User: The target is a PBP family phospholipid-binding protein from Bacteroidota.

Target sequence: MPFFIFESMKNFKVTSTSLESQMSNRQVFNDFGLSGDNLSPELSLTGVPEGTGSFVIICHDADAPTPSGWWHWCAFNIPATCLEIEEGGTNLPNTVVETKNDFGSYGYGGACPPPGHGDHAYTFTVYAIKEAHLDLDKDTTPAMVMFMIKDSVLAKASLVSYFGR

Starting minibinder: QEVRRDYPANITAEEARAEVRRLIAIARQKRGDKSARGLIEYLRNFLANNADTLDPAERVAFLEFMAGMVEEIQKK

A model of the two together, with the target as the first chain:
Amino acid sequence: MPFFIFESMKNFKVTSTSLESQMSNRQVFNDFGLSGDNLSPELSLTGVPEGTGSFVIICHDADAPTPSGWWHWCAFNIPATCLEIEEGGTNLPNTVVETKNDFGSYGYGGACPPPGHGDHAYTFTVYAIKEAHLDLDKDTTPAMVMFMIKDSVLAKASLVSYFGR
Amino acid sequence: QEVRRDYPANITAEEARAEVRRLIAIARQKRGDKSARGLIEYLRNFLANNADTLDPAERVAFLEFMAGMVEEIQKK
Repeated sequence: MPFFIFESMKNFKVTSTSLESQMSNRQVFNDFGLSGDNLSPELSLTGVPEGTGSFVIICHDADAPTPSGWWHWCAFNIPATCLEIEEGGTNLPNTVVETKNDFGSYGYGGACPPPGHGDHAYTFTVYAIKEAHLDLDKDTTPAMVMFMIKDSVLAKASLVSYFGR
Repeated sequence: QEVRRDYPANITAEEARAEVRRLIAIARQKRGDKSARGLIEYLRNFLANNADTLDPAERVAFLEFMAGMVEEIQKK
């Protein structure tokens, strides 16, 4: 009994072939003086909790000098069978909804820290939630998505990548 | 037209709102650009919700960041 409980508590993990501690140009923004590739990172998931219906992905920069940081990416309705998300999101099925990021585009907007501000921490978090489908549209804000799922989260896992200019 | 400005350390919410309106007007010169439209939308949201909740140092940091983005749009 205690042994099974201990083993099940720490299983959900996210890894990435795209993300290292120092962010590569592939995940950097392609405007505002930056010429990055603006590609969402590859993400791989293991240890998915039983009862997971879908995933939610968030990329957020809390170091941005704005009232709520900078929301770089919010994607939801990712099927529980989707255990690997390819770089650039190229394998995401049509059921996935990507909201507006704080650049005003839908989907991923890359790292864009102010020049001379030092490195910002860009946090990529995957939430395993019990709902298979959120009845929310692409104009739902990332903050509202997070509010709507707050009691639905079965597990979460994060990676942090740093970039500065 | 000079996009970046030096802001007073004691900038008021009213002064910050006025500067945001100026930055919107500059960004509108590029309204065909998707990044400019996103930035205008973000700046309008600030007018509706945020200037009074920031202290003067936070207002300055916000304005410097936004002015930098608007400046890059103008260079396109």

Model: Every structure here, and every gain, loss or lack of change, is estimated by computation rather than measured.

User: Round 1 edits the binder with p.Gly32Asp/p.Gly68Pro. Neither glycine, one in a loop and one in helix 3, holds a steady target contact. What happens?

Model: The pair is predicted to be strongly deleterious, and no reliable bound pose emerges. Proline lacks the backbone NH that a helix needs, so it may distort helix 3, though the two edits aren't separated here. The starting design remains the template.

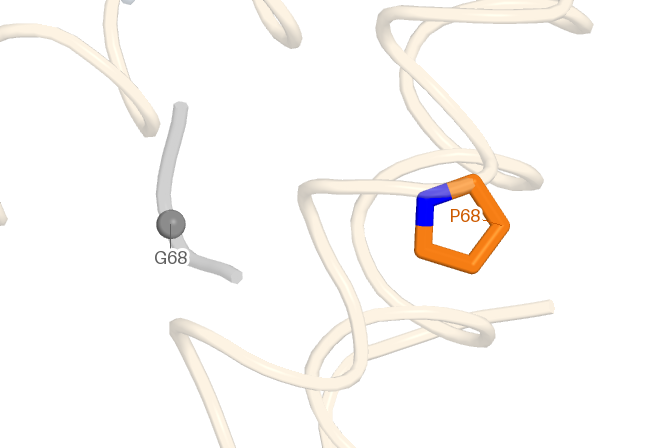
The p.Gly68Pro site overlaid on the template's pose, with no target residue near enough to draw; close-ups show old side chains gray, new ones orange and target residues blue. Only one of the repeated predictions is pictured each time, with dashes for its possible hydrogen bonds; the discussion ignores those that don't recur across predictions.

User: Round 2 is p.Leu54Met/p.Ile73Arg. Loop residue Leu54 rests on target Pro67, and Ile73 in helix 3 on target Phe32.

Model: The predicted effect is sharply negative, with no dependable placement of the binder. Both edits replace branched hydrophobic side chains with more flexible ones, and arginine adds a charge, which may suit these nonpolar partners poorly.

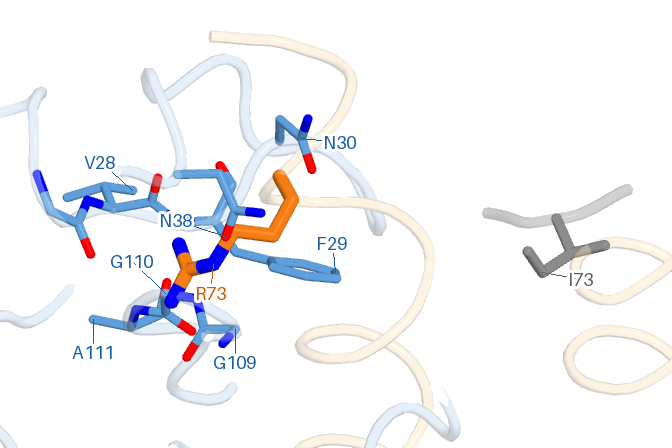
The p.Ile73Arg edit overlaid on the template's pose, near target residues including Gln27, Val28, Phe29 and Asn30.

User: What about p.Tyr42Asn/p.Ala61Glu in round 3? Tyr42 in helix 2 lies against target Thr66, Trp70 and Asp102, while Ala61 in helix 3 only grazes target Pro65.

Model: This variant is far less likely to bind, by the model, and its position is uncertain. Asparagine probably cannot cover the surface that the tyrosine ring does, and a new charge beside the target's proline could add to the cost.

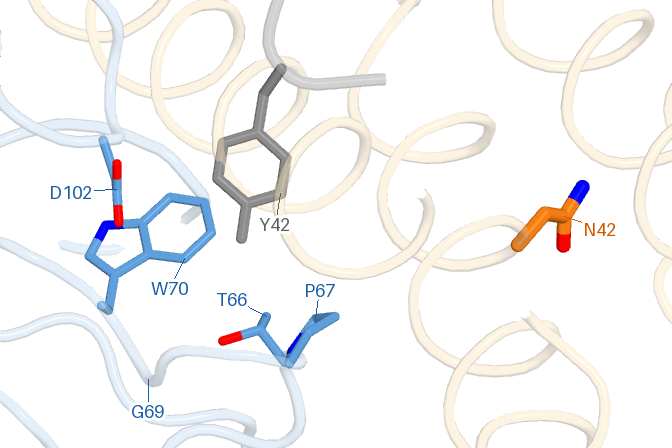
The p.Tyr42Asn edit overlaid on the template's pose, with target Thr66, Pro67, Trp70 and Asp102.

User: Round 4 brings p.Gly38Phe/p.Lys76Gln. Gly38 in helix 2 brushes target Phe103 and Gly104, and the terminal Lys76 forms a salt bridge with target Asp31.

Model: These edits are predicted to weaken binding greatly, leaving no trustworthy pose. A phenyl ring may not fit where glycine lets the helix approach the target, and neutral glutamine cannot form the salt bridge. Either could be responsible.

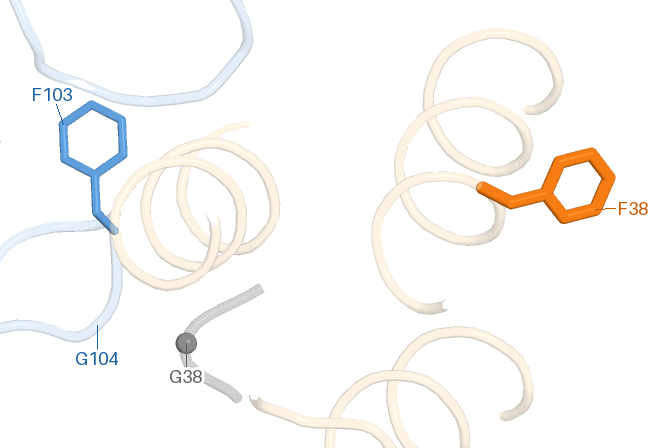
The p.Gly38Phe edit overlaid on the template's pose, with target Phe103 and Gly104.

User: Round 5 is p.Lys34Asp/p.Ile73Tyr. Lys34 in helix 2 touches target Ser105, and Ile73 meets target Phe32.

Model: The predicted effect is again heavily negative, without a settled complex. Aspartate adds negative charge to a binder segment already near target Asp31, and tyrosine may be too bulky for the isoleucine's place.

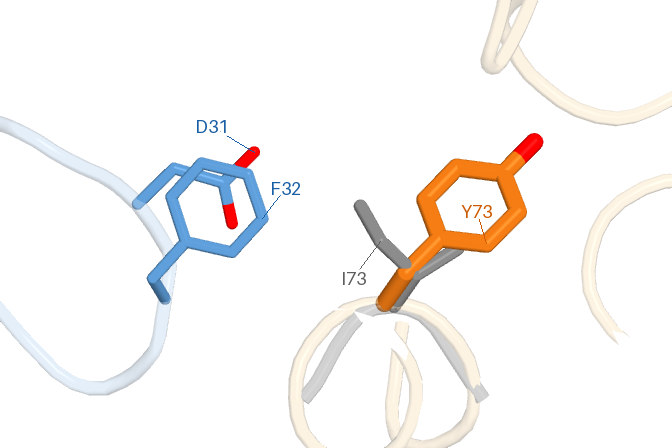
The p.Ile73Tyr edit overlaid on the template's pose, with target Asp31 and Phe32.

User: In round 6, the edits are p.Asn50Glu/p.Asp55Thr. Asn50 in helix 2 sits against target Pro67, and loop residue Asp55 has no lasting target contact.

Model: Together they are predicted to boost binding greatly, and this design becomes the template. Glu50 still meets target Pro67, Thr55 makes no steady contact, and the binder's Phe62 now reaches that proline too. Glutamate favors helices more than asparagine does and might steady this region, but the contacts explain little of so large a gain, and neither edit can be credited alone.

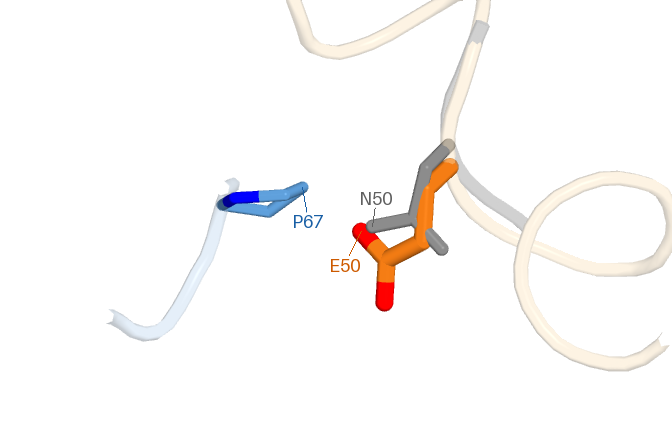
The p.Asn50Glu edit beside target Pro67.

User: Round 7 applies p.Tyr42His/p.Lys76Tyr. In this template, Tyr42 contacts target Trp70 and Asp102, and Lys76 pairs with target Asp31.

Model: The combination is predicted to be severely deleterious, with no credible pose. Histidine is smaller and more polar than tyrosine, and Tyr76 has no positive charge to offer. As in rounds 3 and 4, lost ring surface and a lost salt bridge are plausible causes.

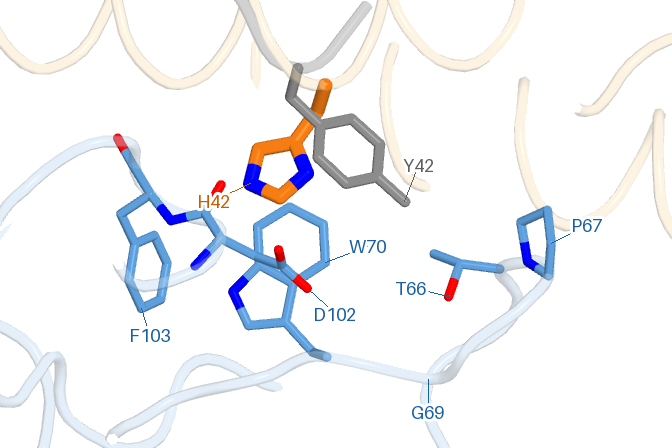
The p.Tyr42His edit overlaid on the template's pose, with target residues including Thr66, Trp70, Asp102 and Phe103.

User: Round 8 is p.Ala16Leu/p.Gly32Asp. Neither Ala16 in helix 1 nor the loop's Gly32 consistently touches the target.

Model: This pair is predicted to be beneficial, and both edits enter the template. Neither new residue gains a steady target contact, so the interface doesn't explain the result; better packing or loop stability within the binder might. Since Asp32 is accommodated here, Pro68 looks the likelier cause in round 1.

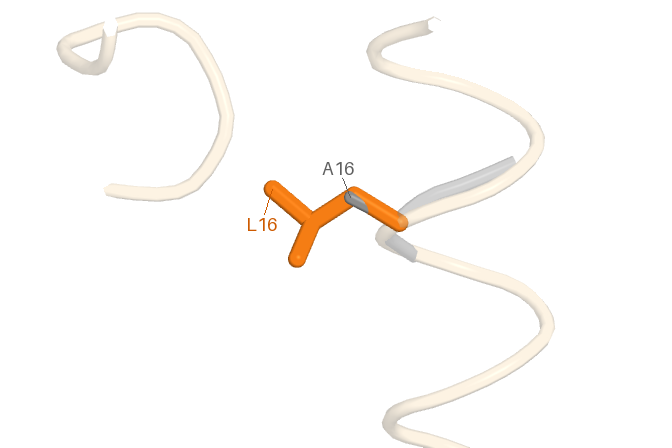
The p.Ala16Leu site, with no target residue close enough to show.

User: Round 9 tries p.Leu16Ala/p.Phe46Leu. Leu16 is away from the target, and Phe46 in helix 2 leans on target Pro67.

Model: It is predicted to diminish binding substantially. Ala16 has no steady target contact and Leu46 still touches target Pro67, but the binder's Phe62 no longer does. Aromatic rings stack well on proline, so leucine may support this cluster less well. Undoing the leucine at position 16 may also contribute.

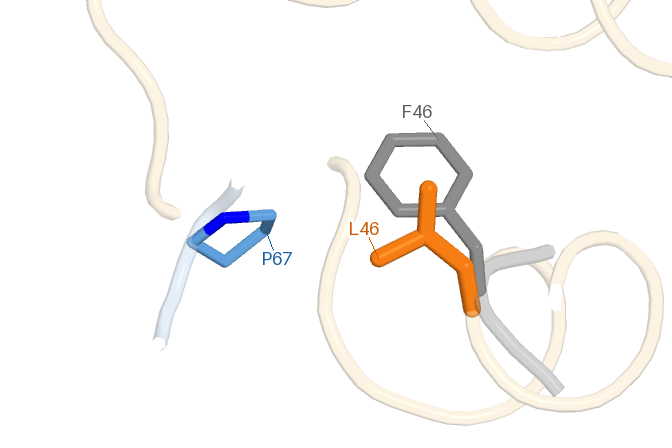
The p.Phe46Leu edit beside target Pro67.

User: Round 10 edits helix 3 with p.Phe65Val/p.Glu72Asp. Phe65 contacts target Pro65, Thr66, Trp70 and Pro114, and Glu72 lies along target Phe32 and Gly33.

Model: The model makes binding much less likely and finds no convincing pose. Both side chains get shorter and less favorable for a helix, and valine probably leaves a gap where the ring fits among the target's prolines and tryptophan.

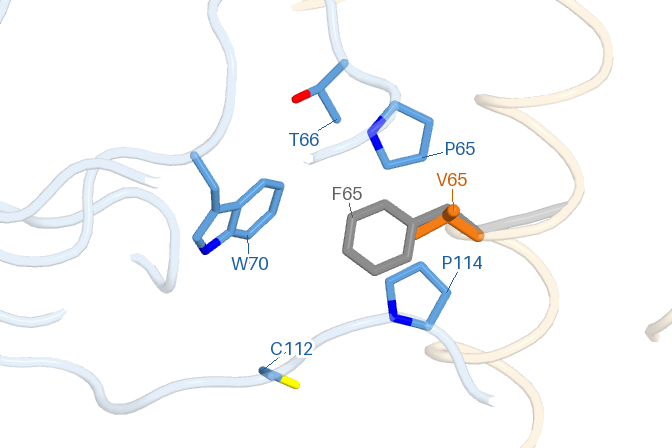
The p.Phe65Val edit overlaid on the template's pose, with target Pro65, Thr66, Trp70, Cys112 and Pro114.

User: Round 11 is p.Asp33Ser/p.Met69Gln. The binder's loop residue Asp33 sits near the like-charged target Asp31, and Met69 in helix 3 touches target Phe32, Trp70 and Phe103.

Model: The predicted effect is strongly negative. Ser33 only skims target Asp31, and the binder's Lys76 now also rests against that residue. Gln69 keeps target Phe32 but loses the other two rings. A polar amide is probably a poor substitute for methionine in this aromatic patch, outweighing any relief of charge repulsion.

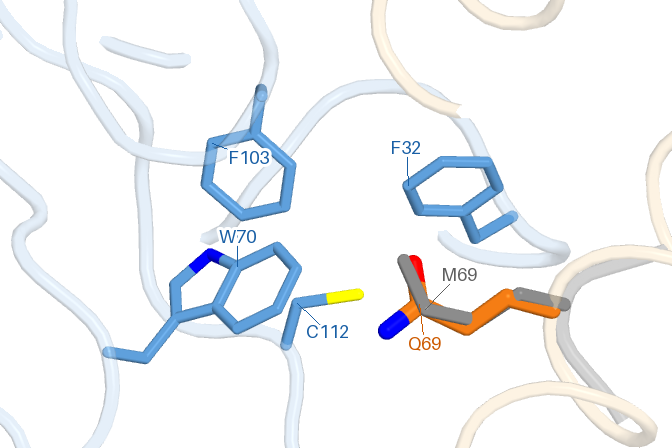
The p.Met69Gln edit with target Phe32, Trp70, Phe103 and Cys112.

User: And round 12, p.Phe46Glu/p.Glu50Tyr? Both original residues, in helix 2, contact target Pro67.

Model: The edits are predicted to weaken binding considerably. Tyr50 lies against the proline, but Glu46 hardly reaches it. A ring at position 50 apparently cannot make up for one removed from 46, which fits round 9, although losing Glu50 could matter too.

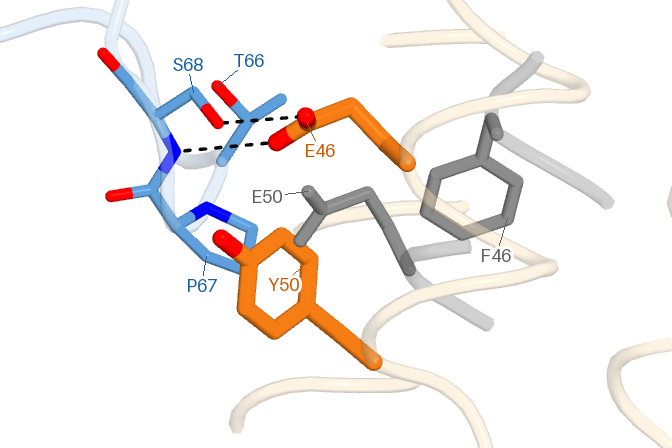
The p.Phe46Glu/p.Glu50Tyr edits with target Thr66, Pro67 and Ser68.

User: Round 13 is p.Phe65Val/p.Glu72Gln. Phe65 again starts among the target's prolines, Thr66 and Trp70, with Glu72 on target Phe32 and Gly33.

Model: This too is predicted to be highly deleterious. Val65 keeps target Pro65 and Pro114 but loses Thr66 and Trp70. Gln72 holds only target Phe32, and the binder's Met69 loses target Phe103. Valine is common to this round and round 10, so its short reach is a likely cause, though Glu72 is replaced both times.

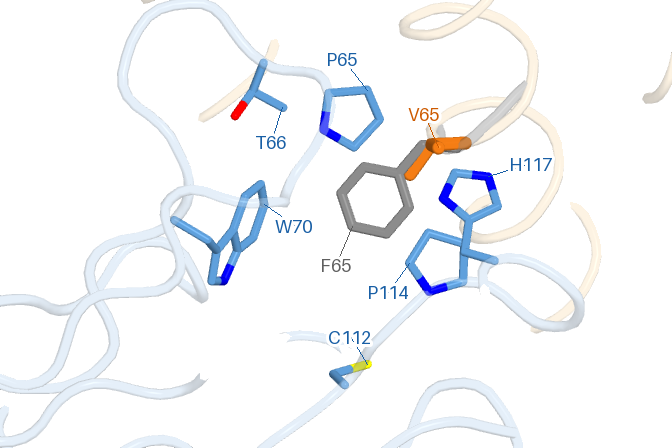
The p.Phe65Val edit with target residues including Pro65, Thr66, Trp70 and Pro114.

User: Round 14 combines p.Asp33Glu/p.Phe62Thr. Asp33 is close to target Asp31, and Phe62 in helix 3 covers target Thr66 and Pro67.

Model: Binding is predicted to diminish sharply. Glu33 has no steady target contact, and Thr62 hydrogen-bonds to the backbone of target Pro65 in place of the ring's contacts. The binder's Met66 also loses target Trp70, and its Glu72 loses target Gly33. The hydrogen bond seemingly cannot repay looser packing along helix 3.

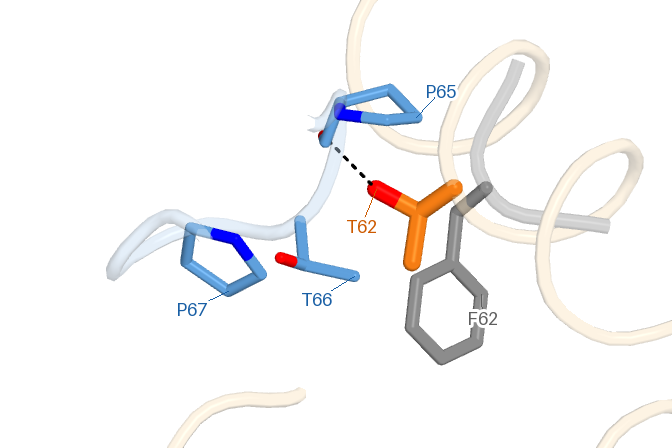
The p.Phe62Thr edit with target Pro65, Thr66 and Pro67.

User: Round 15 is p.Ser35Met/p.Phe65Trp. Ser35 in helix 2 hydrogen-bonds to target Asp31 and touches it and target Phe32. Phe65 meets target Pro65, Thr66, Trp70 and Pro114.

Model: The pair is predicted to be neutral, so the template stays. Met35 gives up the hydrogen bond while touching target Phe29, Asp31 and Phe32. Trp65 keeps the phenylalanine's partners and adds target Ala64, but the binder's Met69 loses target Trp70. The site appears to accept a larger ring, with gains and losses perhaps cancelling.

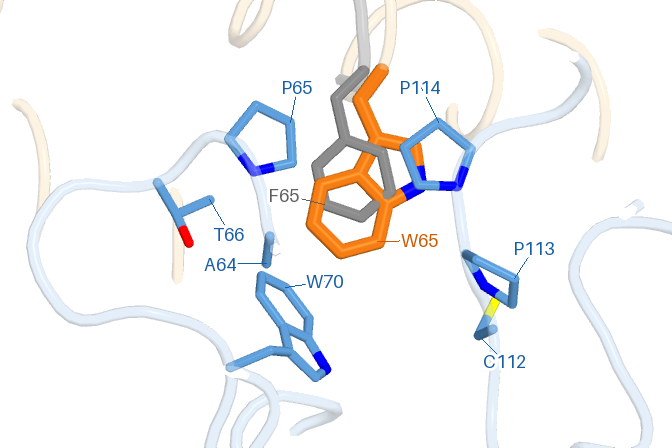
The p.Phe65Trp edit with target residues including Ala64, Pro65, Thr66, Trp70 and Pro114.

User: Which design is best overall?

Model: The round 8 template, carrying p.Ala16Leu/p.Gly32Asp/p.Asn50Glu/p.Asp55Thr. It is far more likely to bind than the starting design, by the model, and its interface is confidently predicted.

Final sequence: QEVRRDYPANITAEELRAEVRRLIAIARQKRDDKSARGLIEYLRNFLANEADTLTPAERVAFLEFMAGMVEEIQKK

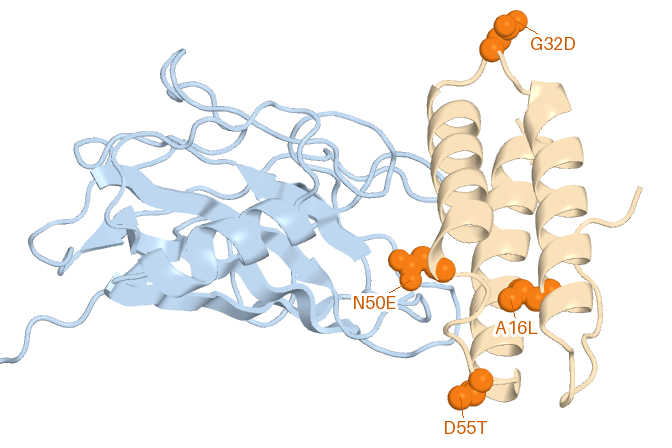
The final complex, with the target pale blue, the binder pale orange and side chains that differ from the start as orange spheres.

User: What does this target want from a binder?

Model: The predictions favor broad hydrophobic coverage of its loops and strand residue Trp70, though paired edits leave each position's role an inference. They favor aromatic rings at binder positions 42, 46, 62 and 65: Tyr42 against target Trp70 and Asp102, Phe46 and Phe62 around target Pro67, and phenylalanine or perhaps tryptophan at 65 between target Pro65, Trp70 and Pro114. The binder's Met69 spans the target's aromatic patch, supported by nonpolar Leu39, Leu54, Met66 and Ile73 across the interface.

Around these, the favored design keeps Ser35 and Lys76 paired with target Asp31, Glu41 with target Lys100, Glu50 against target Pro67 and Glu72 along target Phe32 and Gly33. Away from the interface it retains Leu16, Asp32 and Thr55. The predictions argue against shrinking the rings, making position 69 polar, adding bulk at 38 or 73, removing the charge at 76 and putting proline in helix 3.